# Mutating a minibinder against ribonuclease H

Target, ribonuclease H from Bacteria candidate phyla: MQEKIIVFTDGGSRGNPGPAGIGVYITDGSGQEIYREHKFLGIKTNNESEYLALNLALNYLKKELKKPTALVFKLDSKLVVEQMNKNWQIKEDRLRALAEKNWKLLSSLPHSTCEIKHIPRAENKVADMLANQAMDVAQI

Starting binder: ESFRDRLLRNPDFRFNIHAFADFLRPFRRRLAAASGGEARTVIRQGLEDTRNLLEEFRDIIRGVAAQ

The predicted pose of the binder on its target:
């Protein structure tokens, strides 16, 4: 029976560009936590941070996913969601390279279905908190 | 360096302007092709997408200003 995994990511910077952090929060279909992680990125733009947060989650899944799994990615960046779904063009070279890395990782996951969905910021609080924790620790 | 210069050189600012333009063209086409209840759904979705994009654009501007 195919299991469902829900992946929340968020990236942000303090200043743009500025000190940047990312958060990953992963649950099963019932909302029970599987994994959480945060990481400080150094100086990045907001959009770079959003793409890198997704990349962190995909690298975790590539390491840990062993069987076909239904994946739902939830992000509060409409821009990144639409670009990752290939509905909108990516004209900036730096961001396109990040998207291409994420597309390659997605294609390498074991026989999974994949949805990438936009959610309101209020529904992404755990990933947001994790991203802020990363930035808070680094700003000592 | 002035705020204007920092904003105009910011990759996120340039990127979001292009994305917003690339969003508007298909939205107009979908609306022109829609009728009845379909048109209402297209309008609602387009307004929601516009709102989300403007909020992201505002965040970029605020981030550049906070430097």
């Amino acid at each position: 029976m195919q299991e469902k995994i829900i992946v929340f990511t968020d990236g942000g910077s303090r200043g743009n560009p500025g000190p940047a952090g990312i958060g990953v929060y992963i649950t099963d279909g019932s909302g029970q936590e599987i994994y959480r992680e945060h990481k400080f990125l150094g100086i990045k733009t907001n959009n770079e941070s959003e793409y890198l947060a997704l990349n962190l989650a995909l690298n975790y899944l590539k390491k840990e996913l062993k069987k076909p799994t239904a994946l739902v990615f939830k992000l509060d960046s409409k821009l990144v969601v639409e670009q990752m779904n290939k509905n909108w063009q990516i004209k900036e070279d730096r961001l396109r390279a990040l998207a291409e890395k994420n597309w390659k990782l997605l294609s390498s996951l074991p026989h999974s279905t994949c949805e990438i969905k936009h959610i309101p910021r209020a529904e992404n609080k755990v990933a947001d908190m994790l991203a802020n924790q990363a930035m808070d620790v680094a700003q000592i | 360096e002035s705020f204007r210069d920092r904003l105009l050189r910011n990759p996120d600012f340039r990127f979001n302007i292009h994305a917003f333009a690339d969003f508007l063209r298909p939205f107009r086409r979908r609306l022109a092709a829609a009728s009845g209840g379909e048109a209402r759904t297209v309008i609602r979705q387009g307004l929601e997408d516009t709102r989300n994009l403007l909020e992201e654009f505002r965040d970029i501007i605020r981030g550049v200003a906070a430097q």

All structures and binding effects were predicted computationally rather than measured.

## Mutant 1: Asp12→Asn

Asp12→Asn / ribonuclease H: predicted to be strongly unfavorable. In the starting baseline, Asp12 on binder helix 2 hydrogen-bonded to target Asn16, Thr45 and Asn47, and to the backbone of Asn46 and Asn47. The mutant had no reliable bound structure. Asparagine is similar in size but neutral, suggesting that this site preferred a carboxylate. The mutation was dropped.

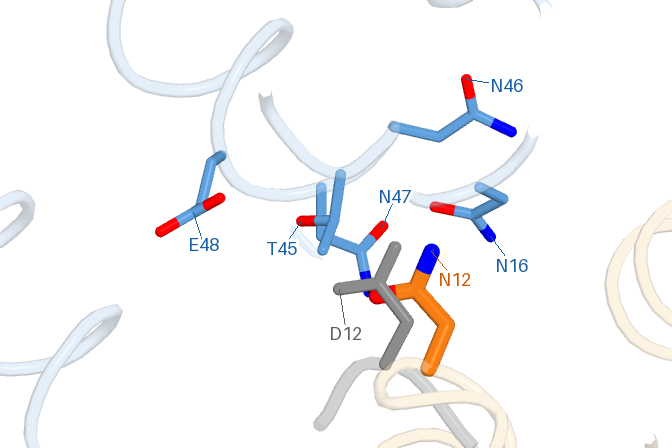
Binder Asp12→Asn, with the old side chain in gray, the new one in orange, and target Asn16, Thr45, Asn46, Asn47 and Glu48 in blue. Here and below, any dashes link polar atoms that lie close in one sampled model; some don't hold up in repeat predictions, and the text doesn't count them.

## Mutant 2: Glu56→Thr

With Glu56→Thr present, the binder's hold was predicted to loosen greatly. Glu56, on helix 3, had rested against target Ser77 and Lys78 and hydrogen-bonded to the backbone of Lys78 and Leu79. Short, branched threonine probably could not reach that backbone. The mutant could not be placed with confidence and was discarded.

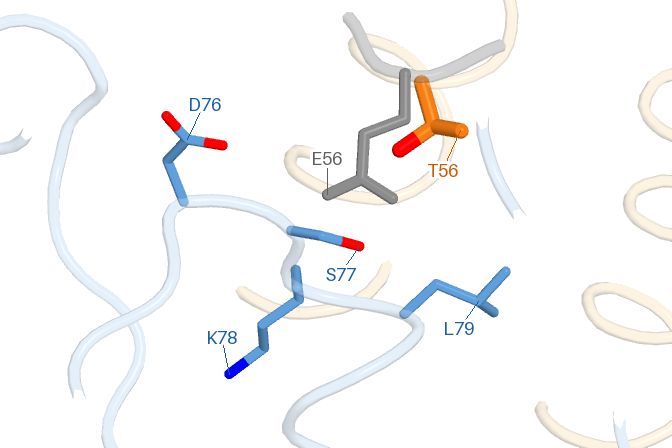
Binder Glu56→Thr with target Asp76, Ser77, Lys78 and Leu79.

## Mutant 3: His18→Met + Asp22→Ser + Gln67→Phe

There was reason to expect much weaker binding from His18→Met + Asp22→Ser + Gln67→Phe. On helix 2, His18 had leaned on target Lys91 while Asp22 formed a salt bridge with it. The terminal Gln67 had hydrogen-bonded to the backbone of target Pro17. Lost polar interactions may have mattered, but the mutant's position was uncertain and no mutation was isolated. The baseline stood.

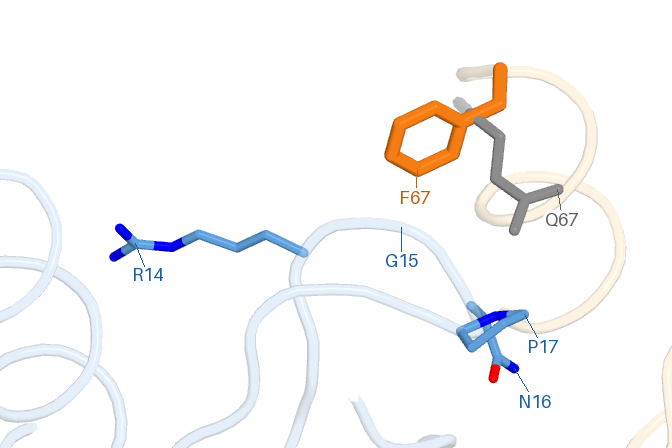
Binder Gln67→Phe with target Arg14, Gly15, Asn16 and Pro17.

## Mutant 4: Glu56→Asp

Glu56→Asp / ribonuclease H: computed to be strongly unfavorable. Aspartate preserved the charge, yet no dependable complex emerged. It is one methylene shorter than glutamate, so bonding to the backbone of target Lys78 and Leu79 apparently depended on reach. Glu56 was retained.

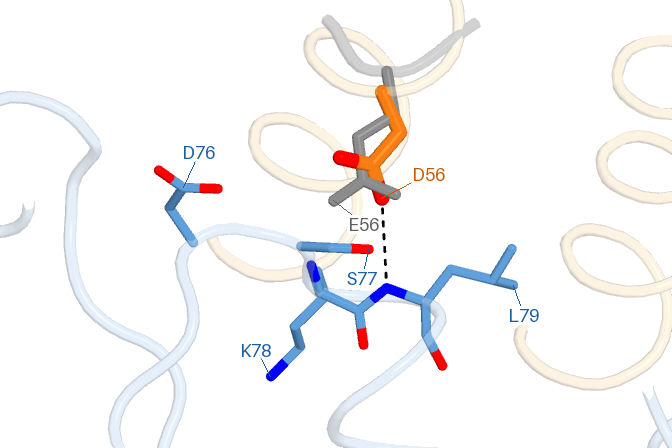
Binder Glu56→Asp with target Asp76, Ser77, Lys78 and Leu79.

## Mutant 5: Asp12→Ala + Phe23→Leu + Leu53→Tyr

With Asp12→Ala + Phe23→Leu + Leu53→Tyr in place, the modelled hold loosened sharply. Phe23 on helix 2 and Leu53 on helix 3 had both lain against target Trp88, and the mutant found no convincing placement. Removing the Asp12 carboxylate might alone have explained this, leaving the other mutations unresolved. None was kept.

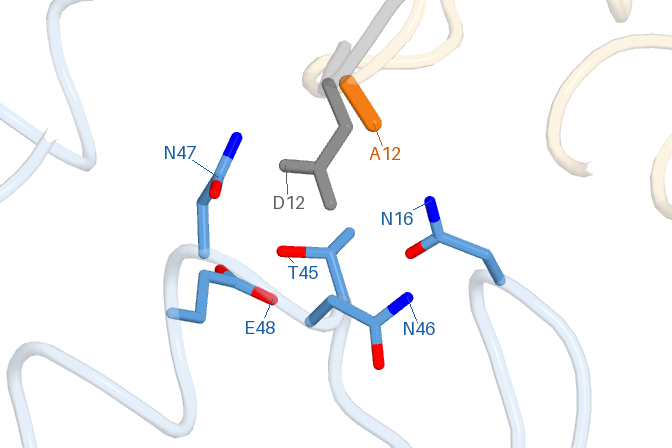
Binder Asp12→Ala with target Asn16, Thr45, Asn46, Asn47 and Glu48.

## Mutant 6: Thr50→Phe + Asn52→Ala

There was reason to expect that Thr50→Phe + Asn52→Ala made binding stronger. On helix 3, Asn52 had touched target Lys78 and His118, whereas alanine kept only Lys78. Position 50 made no lasting target contact before or after. Binder Asp22 gained packing against target Trp88, while binder Phe15, His18 and Ala19 lost theirs against target Asn47, Lys91 and Leu79, respectively. These contacts did not explain the gain. The mutant became the baseline.

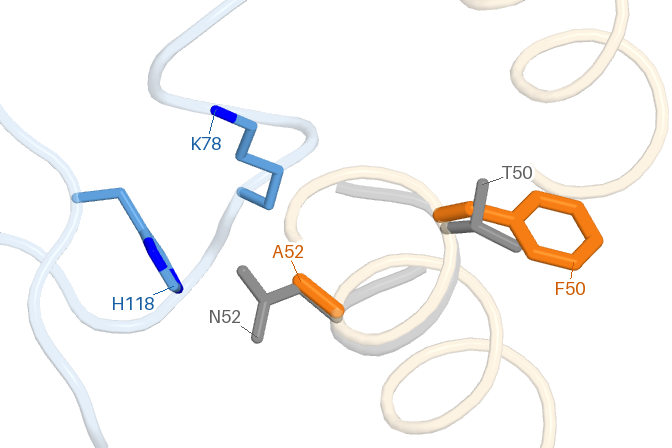
Binder Thr50→Phe + Asn52→Ala with target Lys78 and His118.

## Mutant 7: Phe15→Ala + Asn16→Phe + Leu53→Met

Phe15→Ala + Asn16→Phe + Leu53→Met / ribonuclease H: predicted to be strongly favorable. On helix 2, Phe15 had pressed against target Leu79, Gln83, Ile90, Glu92 and Leu95, a patch that alanine only grazed. Binder position 16 traded a hydrogen bond to target Asn47 for faint contact with Leu79, and Met53 maintained the packing against target Trp88.

Binder Asn10 gained a hydrogen bond to target Asn16, and binder Pro11 and Arg14 settled against target Thr45 and Glu92, respectively. Less bulk at position 15 may have let the start of helix 2 seat better, although the mutations were not separated. All three entered the baseline.

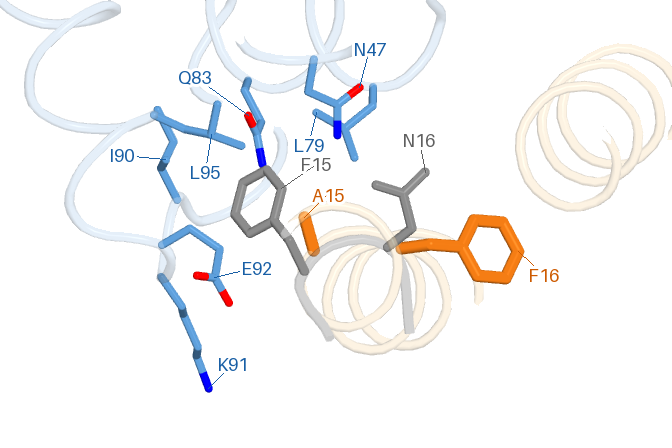
Binder Phe15→Ala + Asn16→Phe with target Asn47, Leu79, Gln83, Ile90, Lys91, Glu92 and Leu95.

## Mutant 8: Arg14→Ser + Met53→Trp + Gly63→Asn

Provided Arg14→Ser + Met53→Trp + Gly63→Asn was present, the hold was expected to loosen greatly. Ser14 replaced a salt bridge and packing with target Glu92 by a hydrogen bond, while Trp53 still met target Trp88. Late in helix 3, Gly63 had made a backbone-to-backbone hydrogen bond with target Asn16. Asn63 instead bonded to target Ser13 and Gly15. The lost salt bridge and backbone pairing may have outweighed the new contacts. The baseline was unchanged.

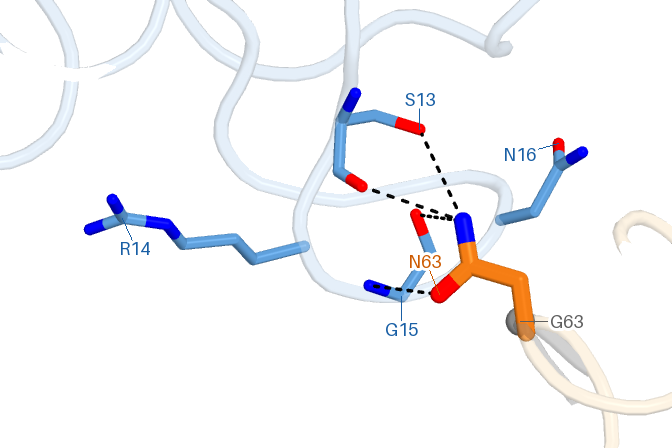
Binder Gly63→Asn with target Ser13, Arg14, Gly15 and Asn16.

## Mutant 9: Glu56→Met + Val64→Ile + Gln67→Tyr

There was reason to expect weaker binding from Glu56→Met + Val64→Ile + Gln67→Tyr. Met56 lay against target Lys78, Leu79 and Trp88 but lacked glutamate's hydrogen bonds to the backbone. Ile64, like valine, only brushed target Asn16, and Tyr67 lost the bond to target Pro17. Nonpolar packing seemed an incomplete substitute for these bonds, and the mutant was set aside.

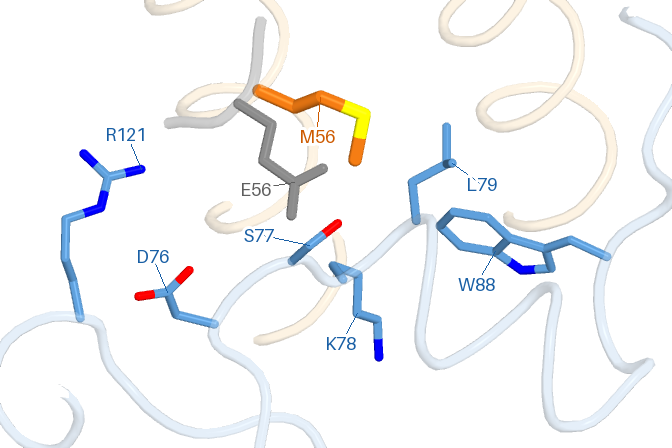
Binder Glu56→Met with target Asp76, Ser77, Lys78, Leu79, Trp88 and Arg121.

## Mutant 10: Ala15→Asp + His18→Ala + Gly63→Ser

Ala15→Asp + His18→Ala + Gly63→Ser / ribonuclease H: modelled as strongly unfavorable. Asp15 gained a hydrogen bond to target Asn47 and a salt bridge to Arg94, but sat near the negative Glu92, which lost its salt bridge with binder Arg14. Charge repulsion plausibly contributed. Ala18 exchanged packing against target Lys91 for a hydrogen bond from its own backbone, and Ser63 bonded to target Asn16 without glycine's backbone pairing. None was carried forward.

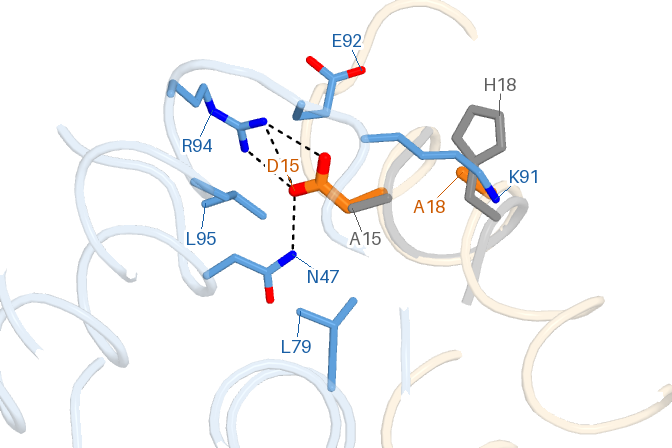
Binder Ala15→Asp + His18→Ala with target Asn47, Leu79, Lys91, Glu92, Arg94 and Leu95.

## Mutant 11: Pro26→Gln

Provided Pro26→Gln was present, the binder's hold was predicted to tighten. Pro26, on helix 2, had made no consistent target contact, whereas glutamine hydrogen-bonded to target Trp88. The longer polar side chain probably accounted for the gain, though removing proline may also have helped the helix. This mutant became the baseline.

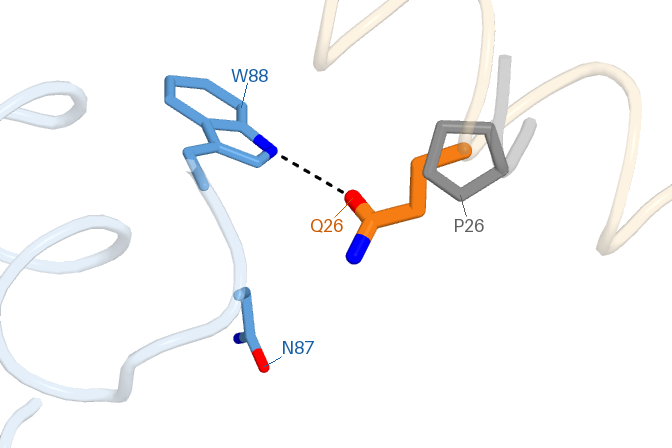
Binder Pro26→Gln with target Asn87 and Trp88.

## Mutant 12: Asp22→His + Val64→Glu

There was reason to expect that Asp22→His + Val64→Glu made binding much weaker. His22 stayed against target Trp88 but bonded to the backbone of Asn87 instead of Gln89. Glu64 only skimmed target Asn16 and Pro17, while binder Asn10 and Gly63 lost hydrogen bonds to that asparagine. Disturbance at either target loop could have been responsible. Both mutations were dropped.

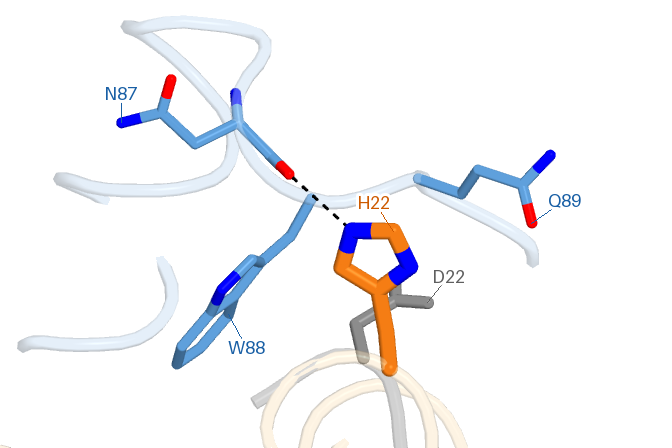
Binder Asp22→His with target Asn87, Trp88 and Gln89.

## Mutant 13: Asp12→Ile

Asp12→Ile / ribonuclease H: predicted to be strongly unfavorable. Isoleucine's hydrocarbon side chain could not reproduce the hydrogen bonds to target Asn16, Thr45, Asn46 and Asn47, and no trustworthy bound structure resulted. As with asparagine and alanine, the missing carboxylate was the likely cause. Asp12 stayed.

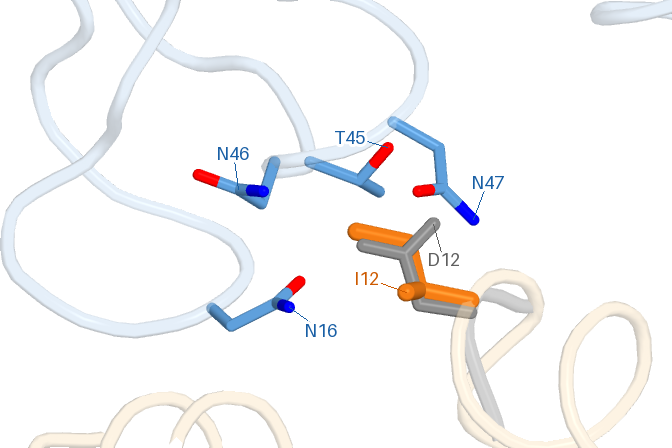
Binder Asp12→Ile, superimposed on the baseline's pose, with target Asn16, Thr45, Asn46 and Asn47.

## Mutant 14: Phe23→Ile + Glu55→Asp

With Phe23→Ile + Glu55→Asp present, the computed hold loosened. Ile23 still met target Trp88, while Asp55 on helix 3 lost a marginal contact with target Arg121. Binder Gln26 and Met53 gained contacts, but Ala19 lost its packing against target Leu79. An aromatic ring may have suited Trp88 better, though the contacts gave no clear answer. The baseline stood.

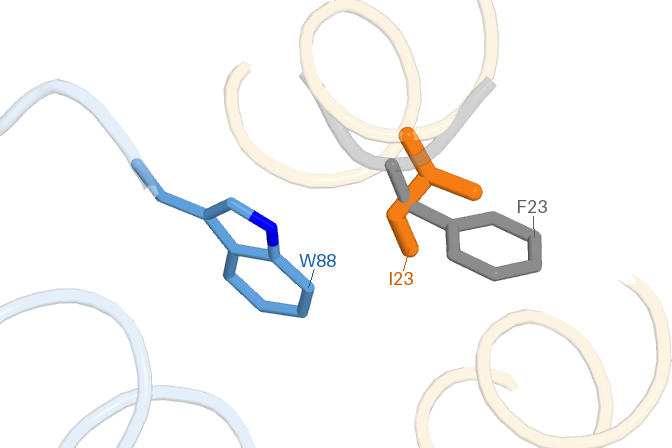
Binder Phe23→Ile with target Trp88.

## Mutant 15: Phe23→Asp + Glu56→Arg + Asp59→Leu

There was reason to expect far weaker binding from Phe23→Asp + Glu56→Arg + Asp59→Leu. The mutant could not be positioned reliably. Judging from the baseline, Asp23 would have put a charge against target Trp88, Arg56 a like charge near target Lys78, and Leu59 would have removed helix 3's salt bridge to target Arg121. Any of these could have hurt, and none was kept.

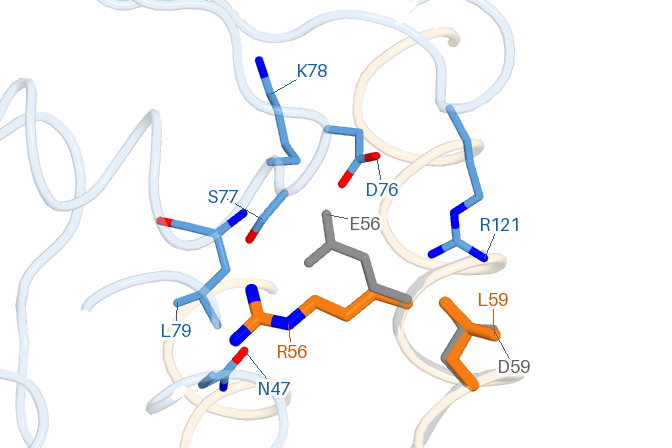
Binder Glu56→Arg + Asp59→Leu, superimposed on the baseline's pose, with target Asn47, Asp76, Ser77, Lys78, Leu79 and Arg121.

## Mutant 16: Ala21→Arg + Gln26→Ile + Met53→Leu

Ala21→Arg + Gln26→Ile + Met53→Leu / ribonuclease H: essentially no predicted effect. Position 21 on helix 2 had no persistent target contact either way, and Leu53 preserved packing against target Trp88. Ile26 gave up the hydrogen bond and lightly touched target Asn87 and Trp88. Either the other mutations compensated, or replacing proline had mattered more than that bond. The baseline was retained.

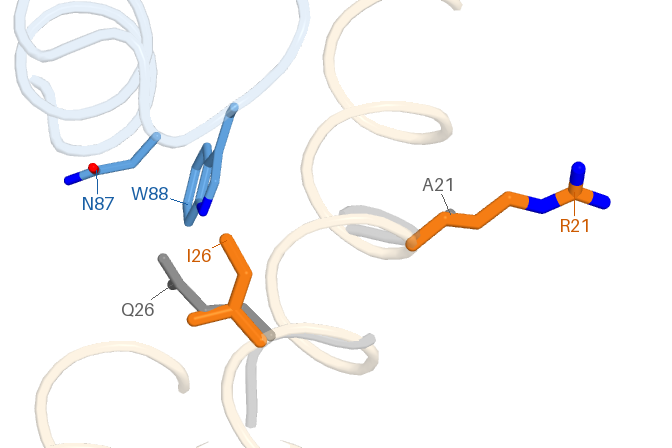
Binder Ala21→Arg + Gln26→Ile with target Asn87 and Trp88.

## The resulting design and the target's preferences

Mutant 11 was the best overall, carrying Phe15→Ala + Asn16→Phe + Pro26→Gln + Thr50→Phe + Asn52→Ala + Leu53→Met. Its interface was modelled with confidence, and its predicted binding was far better than the starting binder's.

Final binder: ESFRDRLLRNPDFRAFIHAFADFLRQFRRRLAAASGGEARTVIRQGLEDFRAMLEEFRDIIRGVAAQ

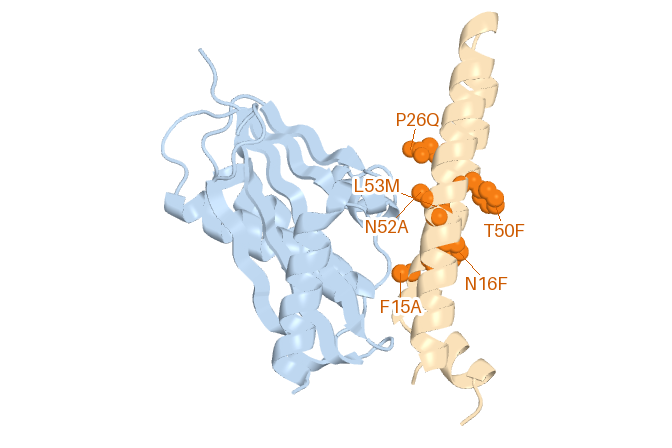
The final complex, with the target in pale blue, the binder in pale orange and side chains differing from the start as orange spheres.

The predictions favored two acidic anchors on the binder: Asp12 at target Asn16 and Thr45 through Asn47, and Glu56, long enough to reach the backbone of target Lys78 and Leu79. Around target Trp88, they favored aromatic Phe23, a nonpolar methionine or leucine at 53, and glutamine over proline at 26. Alanine at 15 and 52 and phenylalanine at 16 and 50 were supported only as parts of combinations.

The preferred interface also kept salt bridges from binder Arg14, Asp49 and Asp59 to target Glu92, Lys78 and Arg121, respectively, and bonds from binder Asp22, Gly63 and Gln67 to the target backbone, although none was tested alone. The predictions argued most clearly against replacing Asp12 or Glu56, even conservatively, and more tentatively against an acid at 15, a side chain at 63 or loss of the ring at 23.